The target was a histidine phosphatase family protein from Butyrivibrio.

Target sequence: MKVVIIRHGVVDYKMNLRCNSEEFDQDVKKYDEAPILTMEYNVPAGDYKSYYVSSLSRTLATARDIFGDKEYISTELLDEVPLSSSIKTNKRLPLAFWKISSRLQWLFNSKRPKEGKKDTVIRANKFIDDIIVKNEDCAVVSHGFFMITLFSEMKKRGFMIQGKAAGYENGEYVICEK

Starting minibinder: MADYTIDEAEDDLKYAEEELKYYERKLERYREEGGDEDDIYTIEIIIYLLEEMIAFVKSALKKLRAQ

Co-folded model of the target and the binder:
């Protein structure tokens, strides 16, 4: 079976380079609500039987730009790993601090973030189970950070990953075959 | 930003880009030699975080140079 996995397009929102915890969390919410920019996609024209998107609007918007009117299967299993402030503070800190510290909390399964690495592995495997059972060629639009875990788990499940496994730009795709 | 100079940002960018190249080469070696998948996964996460730091520093430099 062939699975084409696409990172969503560029979001039309710029987060503040310095922010406190509340401002960071507000920027994340605005980013999640923002539209995507127009861009060109080089995704192969395939005869896909199923089209999957996450529950976040940027993935559906990207999928419609690439494939047009299809019946999209929306699932939270494909959502980006949630990004939220690592600490409560009124001190304005660099955006990199917030992004990196949030991902470190995720990596060590801290209780503060809504989702830790173990949770991400579980939902990635649930999605992989679903597509293996369906056993159809499919297209998937998902998110850059989540895709690292998804590809790692797909490799363990016997998929061959064609292309770079890290560093995908917005709108780039990877072909996964089992 | 008032506490962050062009010289500091350029130094940070240099170090982050050198670290990125180191881990990219390490990743390539692990993939070629059939390294443990959990190690590969960890390196891929490190690369993603370095790329986030580089993107931040580049944005900061752009603003600093436009003053």
């Amino acid at each position: 079976m062939k699975v084409v996995i696409i990172r969503h397009g560029v979001v039309d929102y710029k987060m503040n380079l310095r922010c406190n915890s509340e401002e960071f969390d507000q920027d994340v919410k605005k980013y999640d609500e923002a539209p995507i920019l127009t861009m060109e996609y080089n995704v192969p024209a395939g005869d896909y039987k199923s089209y999957y998107v996450s529950s976040l609007s940027r993935t559906l918007a990207t999928a419609r730009d690439i494939f047009g009117d299809k019946e999209y299967i929306s699932t939270e299993l494909l959502d980006e790993v949630p990004l939220s402030s690592s600490i409560k503070t009124n001190k304005r800190l660099p955006l990199a601090f917030w992004k990196i510290s949030s991902r470190l909390q995720w990596l060590f399964n801290s209780k503060r973030p809504k989702e830790g690495k173990k949770d991400t592995v579980i939902r990635a495997n649930k999605f992989i189970d679903d597509i293996i059972v369906k056993n159809e060629d499919c297209a998937v639009v998902s998110h850059g950070f989540f895709m690292i875990t998804l590809f790692s788990e797909m490799k363990k499940r016997g998929f061959m990953i064609q292309g770079k496994a890290a560093g995908y730009e917005n709108g780039e795709y990877v072909i996964c075959e089992k | 930003m008032a506490d962050y100079t062009i010289d500091e940002a350029e130094d940070d960018l240099k170090y982050a880009e050198e670290e990125l190249k180191y881990y990219e080469r390490k990743l390539e070696r692990y993939r070629e030699e059939g390294g443990d998948e959990d190690d590969i996964y960890t390196i891929e996460i490190i690369i993603y975080l370095l790329e986030e730091m580089i993107a931040f520093v580049k944005s900061a430099l752009k603003k600093l140079r436009a003053q």

Nothing here was measured experimentally: the structures and the effects on binding are all computational predictions.

The first variant, E44Y, had essentially no predicted effect on binding. On the binder's second helix, E44 had formed a salt bridge with target K155 and rested against A166. The tyrosine gave up the bridge and lay against target A165 and A166, while binder E37 lost its hydrogen bond to target S152 and its packing against K156. The added packing may have offset these losses. The starting design remained the incumbent, the best so far.

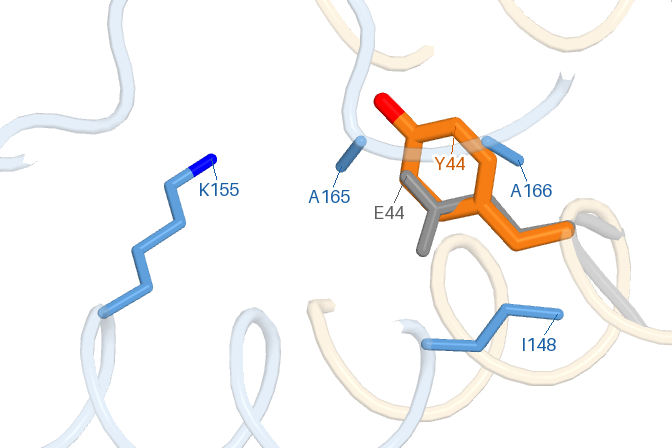
E44Y near target K155, A165 and A166, with the old side chain gray, the new one orange and the target's residues blue. The close-ups each come from a single predicted structure, whose polar contacts are dashed; some don't hold up in repeat predictions, and the text doesn't count them.

A2S was predicted to leave binding about the same. Neither residue made lasting contact with the target from the binder's N-terminal loop, and the edit was not kept.

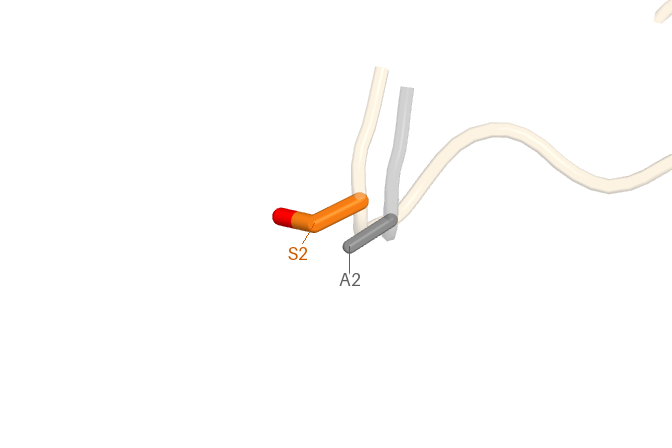
A2S, with no target residue close enough to be drawn.

E52Y, applied to the incumbent, yielded a looser predicted binder. E52, on the second helix, had paired with target K99, a salt bridge that a neutral tyrosine cannot make. Losing it was a plausible cause, but this complex was too uncertain for any new contacts to be read.

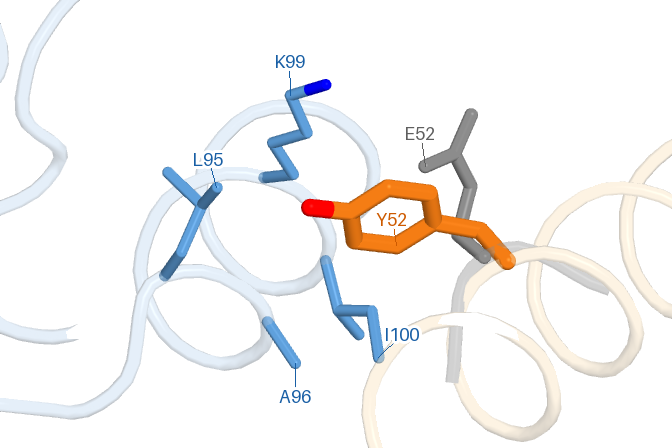
E52Y near target L95, A96, K99 and I100.

For R31E, E44D and Y48F together, predicted binding was stronger. On the first helix, R31 had only grazed target A165 and A166, and the glutamate made no persistent contact. The shorter D44 kept target A166 but lost the bridge to K155. F48, on the second helix, retained the tyrosine's packing against target F145 and I148 and added G144. Shedding a hydroxyl may have suited that nonpolar patch, although no edit could be credited individually. All three passed into the new incumbent.

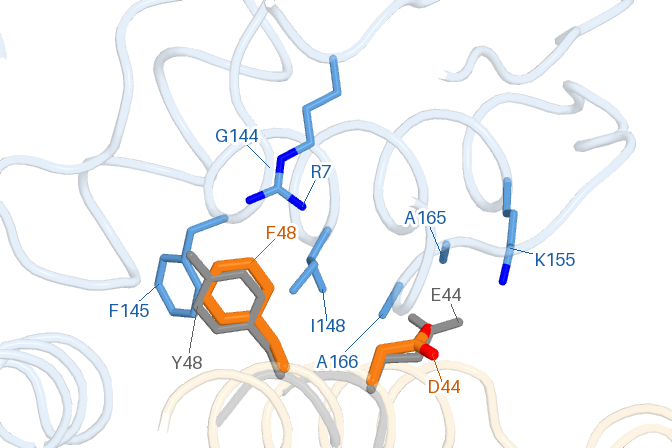
Y48F and E44D near target G144, F145, I148, K155 and A166.

With E37Q, Y41D and F56L built in, the binder was expected to be a far looser partner. These edits struck both ends of the second helix's binding face. E37 had hydrogen-bonded to target S152, packed against K155 and K156, and formed a salt bridge with K155. Y41 had lain against target K117, I148, T149 and S152, with a hydrogen bond to T149, and F56 against target L17, P94, L95 and A96. Removing a charge and two aromatic rings probably cost too much, but no reliable bound arrangement emerged to apportion the blame.

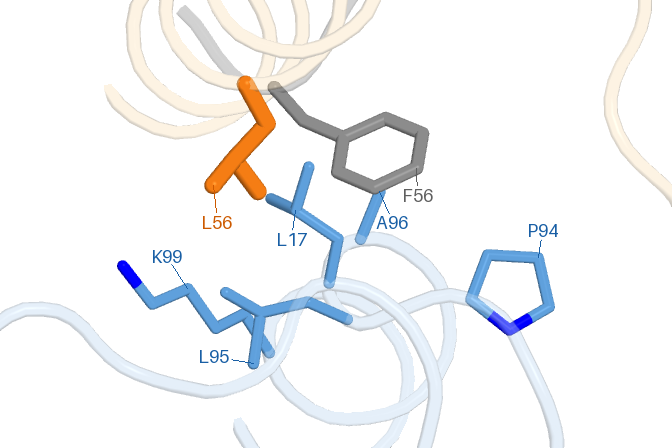
F56L near target L17, P94, L95 and A96.

S59Y was unfavorable in the prediction. Late in the second helix, the serine and the tyrosine both touched target L17, so the ring found no new partner. The contacts did not explain the decline.

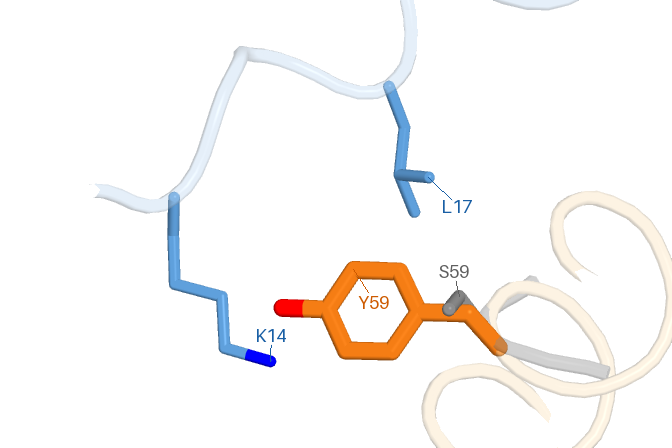
S59Y near target K14 and L17.

D3Y with F48W improved predicted binding. Position 3, in the N-terminal loop, had no regular contact with the target before or after. W48 kept the phenylalanine's contacts with target G144, F145 and I148 and also reached R7, on a strand. The larger indole presumably filled the site more fully, and such a ring can pack favorably against arginine. Both edits were carried forward.

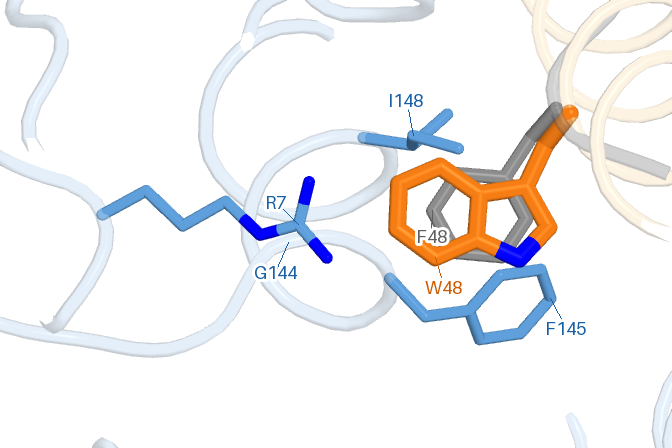
F48W near target R7, G144, F145 and I148.

L27N, E51Q and E52Y, introduced together, gave a looser binder in the model. Position 27, on the first helix, stayed clear of the target, and position 51, on the second, brushed target G167 either way. This time Y52 could be placed, against target K99, I100 and R103, with a hydrogen bond to R103. Binder E31 also gained a bridge to target K155, while binder D44 and I45 picked up target A165 and F145, respectively. As with E52Y alone, losing the bridge to K99 may have been the decisive cost.

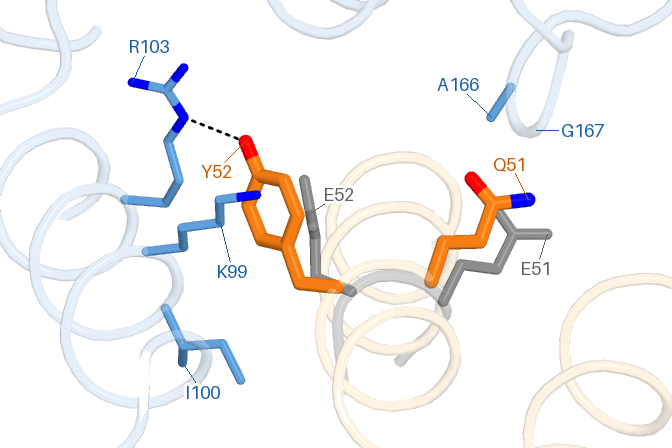
E52Y and E51Q near target K99, I100, R103 and G167.

For W48Y, E51D and E52L, computed binding was much weaker. Y48 kept target F145 and I148 but lost R7 and G144, D51 no longer skimmed G167, and L52 touched K99 without being able to pair with its charge. Farther along the helix, binder M53 lost target I100, and binder F56 lost target L17 and L95. The combination seemed to loosen that whole stretch of the interface.

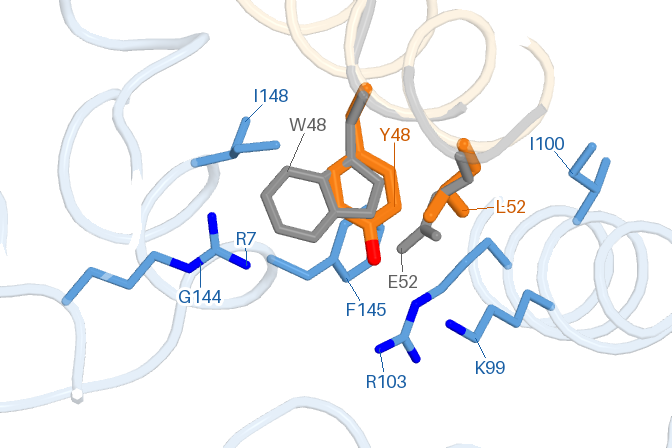
W48Y and E52L near target R7, K99, G144, F145 and I148.

Given Y30L, I43V and W48F, the binder was predicted to hold the target less tightly. Positions 30 and 43, on the first and second helices, made no sustained target contact with either side chain. F48 lost target R7, the likeliest cost, although binder M1 gained packing against target R18 and binder I45 against target F145.

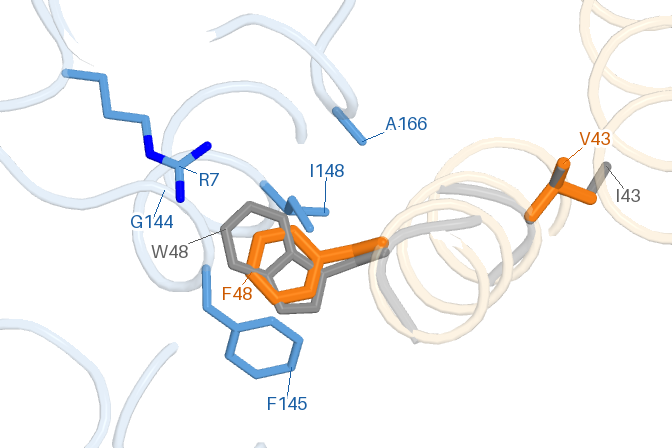
W48F and I43V near target R7, G144, F145, I148 and A166.

E24K was favorable for predicted binding. Neither the glutamate nor the lysine engaged the target from this first-helix position, so the contacts offered no explanation. Reversing a charge in an acidic binder might have helped indirectly, but that was conjecture. K24 joined the incumbent.

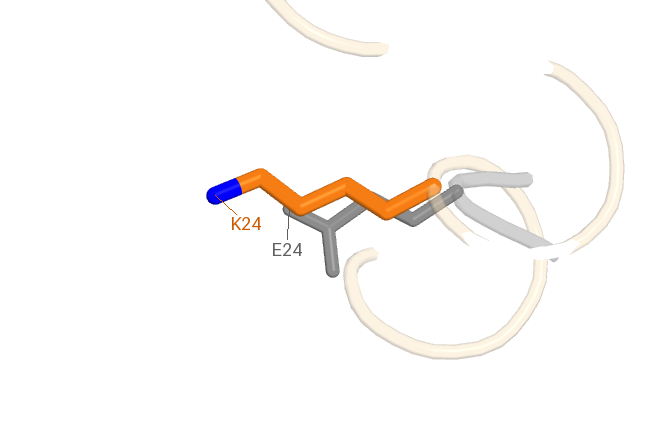
E24K, with no target residue near enough to be shown.

E19D with W48F made no appreciable difference to predicted binding. Position 19, on the first helix, remained off the interface. F48 again lost target R7, while binder I45 gained target F145 and binder L49 lost target I100. The contacts did not show why this came out level, and the incumbent stood.

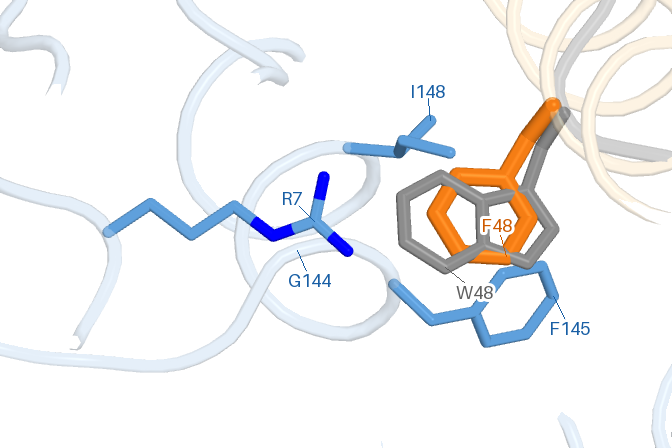
W48F beside target R7, G144, F145 and I148.

W48F alone yielded a looser predicted binder. The phenylalanine still packed against target G144, F145 and I148, and the only contact lost was with R7. This isolated the benefit of tryptophan and suggested that its longer reach mattered, although the level result alongside E19D showed that the penalty did not appear in every background.

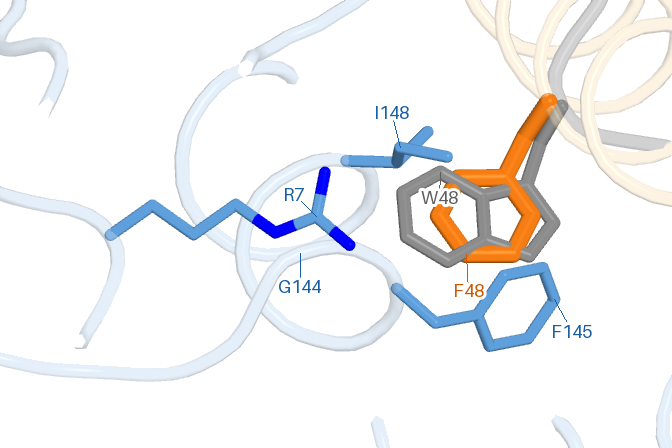
The single edit W48F among target R7, G144, F145 and I148.

For E37Q with W48F, modelled binding was weaker. Q37 still lay against target K155 and K156 but lost the salt bridge and its contacts with S152, and F48 fell short of R7. Binder D44 gained target A166, and binder L49 lost target I100. Since W48F was unfavorable by itself, the glutamine's share was unclear.

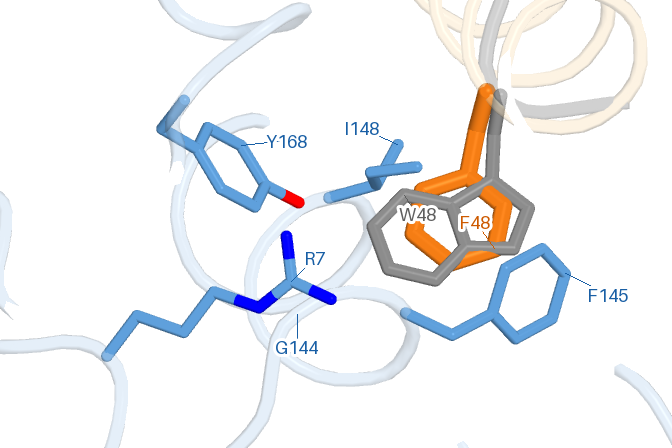
W48F near target R7, G144, F145, I148 and Y168.

Carrying Y41T and S59T, the binder was expected to be a much looser partner for the target. T59 touched target L17 just as the serine had. T41 packed against and hydrogen-bonded to target S152, but abandoned K117, I148 and T149. The missing ring was the probable cause, since a threonine can offer a hydroxyl but cannot span that surface.

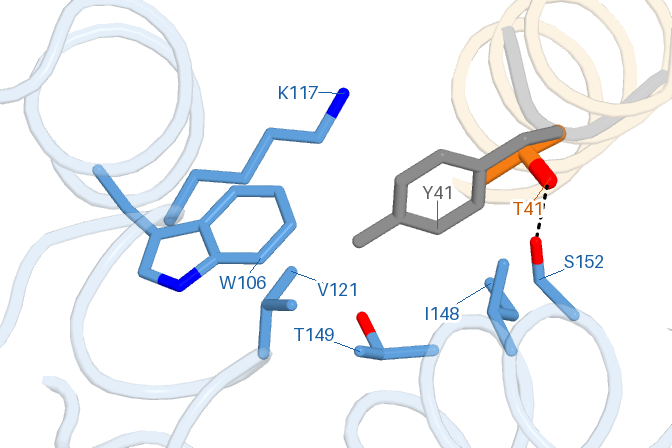
Y41T near target K117, I148, T149 and S152.

A2L with E37Q was computed to be unfavorable. L2 reached target P94 from the N-terminal loop, and binder K63 gained packing against target L17. Q37 kept the hydrogen bond to target S152 and still rested against K155 and K156, but lost the packing on S152 and the bridge to K155. That pointed to the charge at 37 as useful, though E37Q was not tested alone.

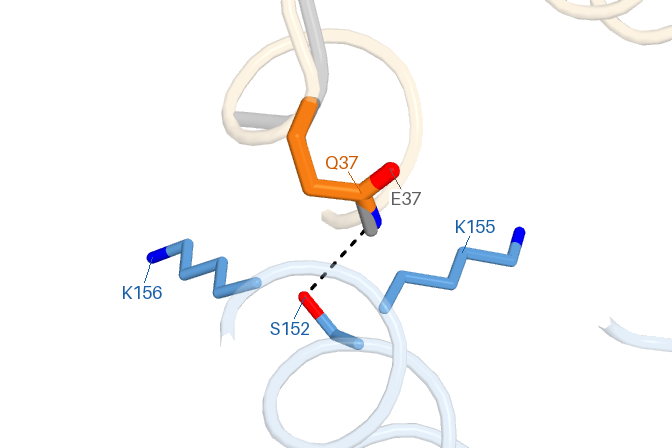
E37Q near target S152, K155 and K156.

Y41S, W48F and E51H greatly weakened predicted binding. S41 only grazed target I148 and S152, F48 lost R7, and position 51 had no stable target contact before or after. Binder I45 gained target F145. The drop exceeded that for W48F alone, again implicating the loss of the tyrosine.

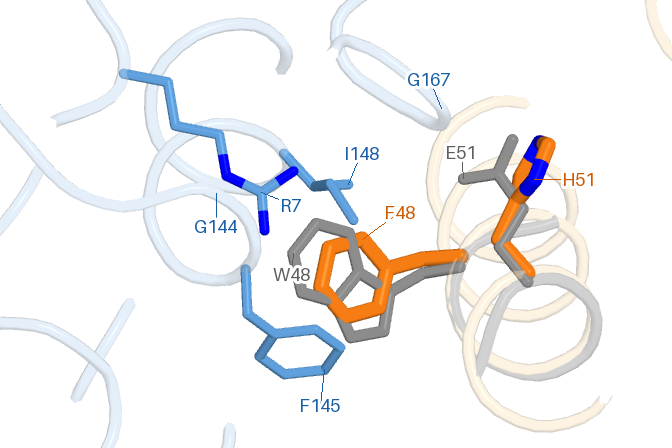
W48F and E51H near target R7, G144, F145, I148 and G167.

The best design overall was the incumbent established by E24K, carrying D3Y, E24K, R31E, E44D and Y48W. It was predicted to bind far better than the start, with a confidently modelled interface.

Final minibinder: MAYYTIDEAEDDLKYAEEELKYYKRKLERYEEEGGDEDDIYTIDIIIWLLEEMIAFVKSALKKLRAQ

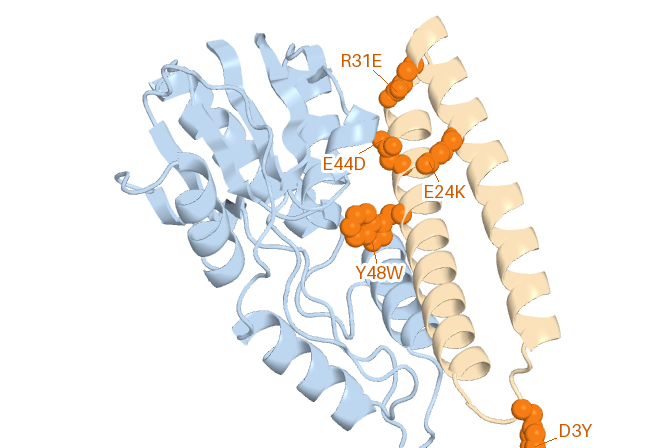
The whole final complex, with the target pale blue, the binder pale orange and the side chains that differ from the start as orange spheres.

The predictions favored a binder whose second helix presented large aromatic side chains at 41 and 48. Y41 covered target K117, I148, T149 and S152 and hydrogen-bonded to T149, and every variant that replaced it with a small residue fared far worse, always in company with other edits. Tryptophan did best at 48, reaching target R7 as well as G144, F145 and I148. Binder I45, L49, M53 and F56 continued the hydrophobic face across target W106, R103, I100, A96, L95, P94 and L17, although their individual importance was not established.

Around that face, the models favored acidic side chains opposite the target's lysines: E52 with K99, E37 with K155 and D38 with K156. In the final complex, binder E31 and D44 also paired with target K164, while binder K62 sat near target K14, an untested pairing of like charges. The changes to avoid, on these predictions, were shrinking the rings at 41 or 48, neutralizing 52 or probably 37, and placing tyrosine at 59.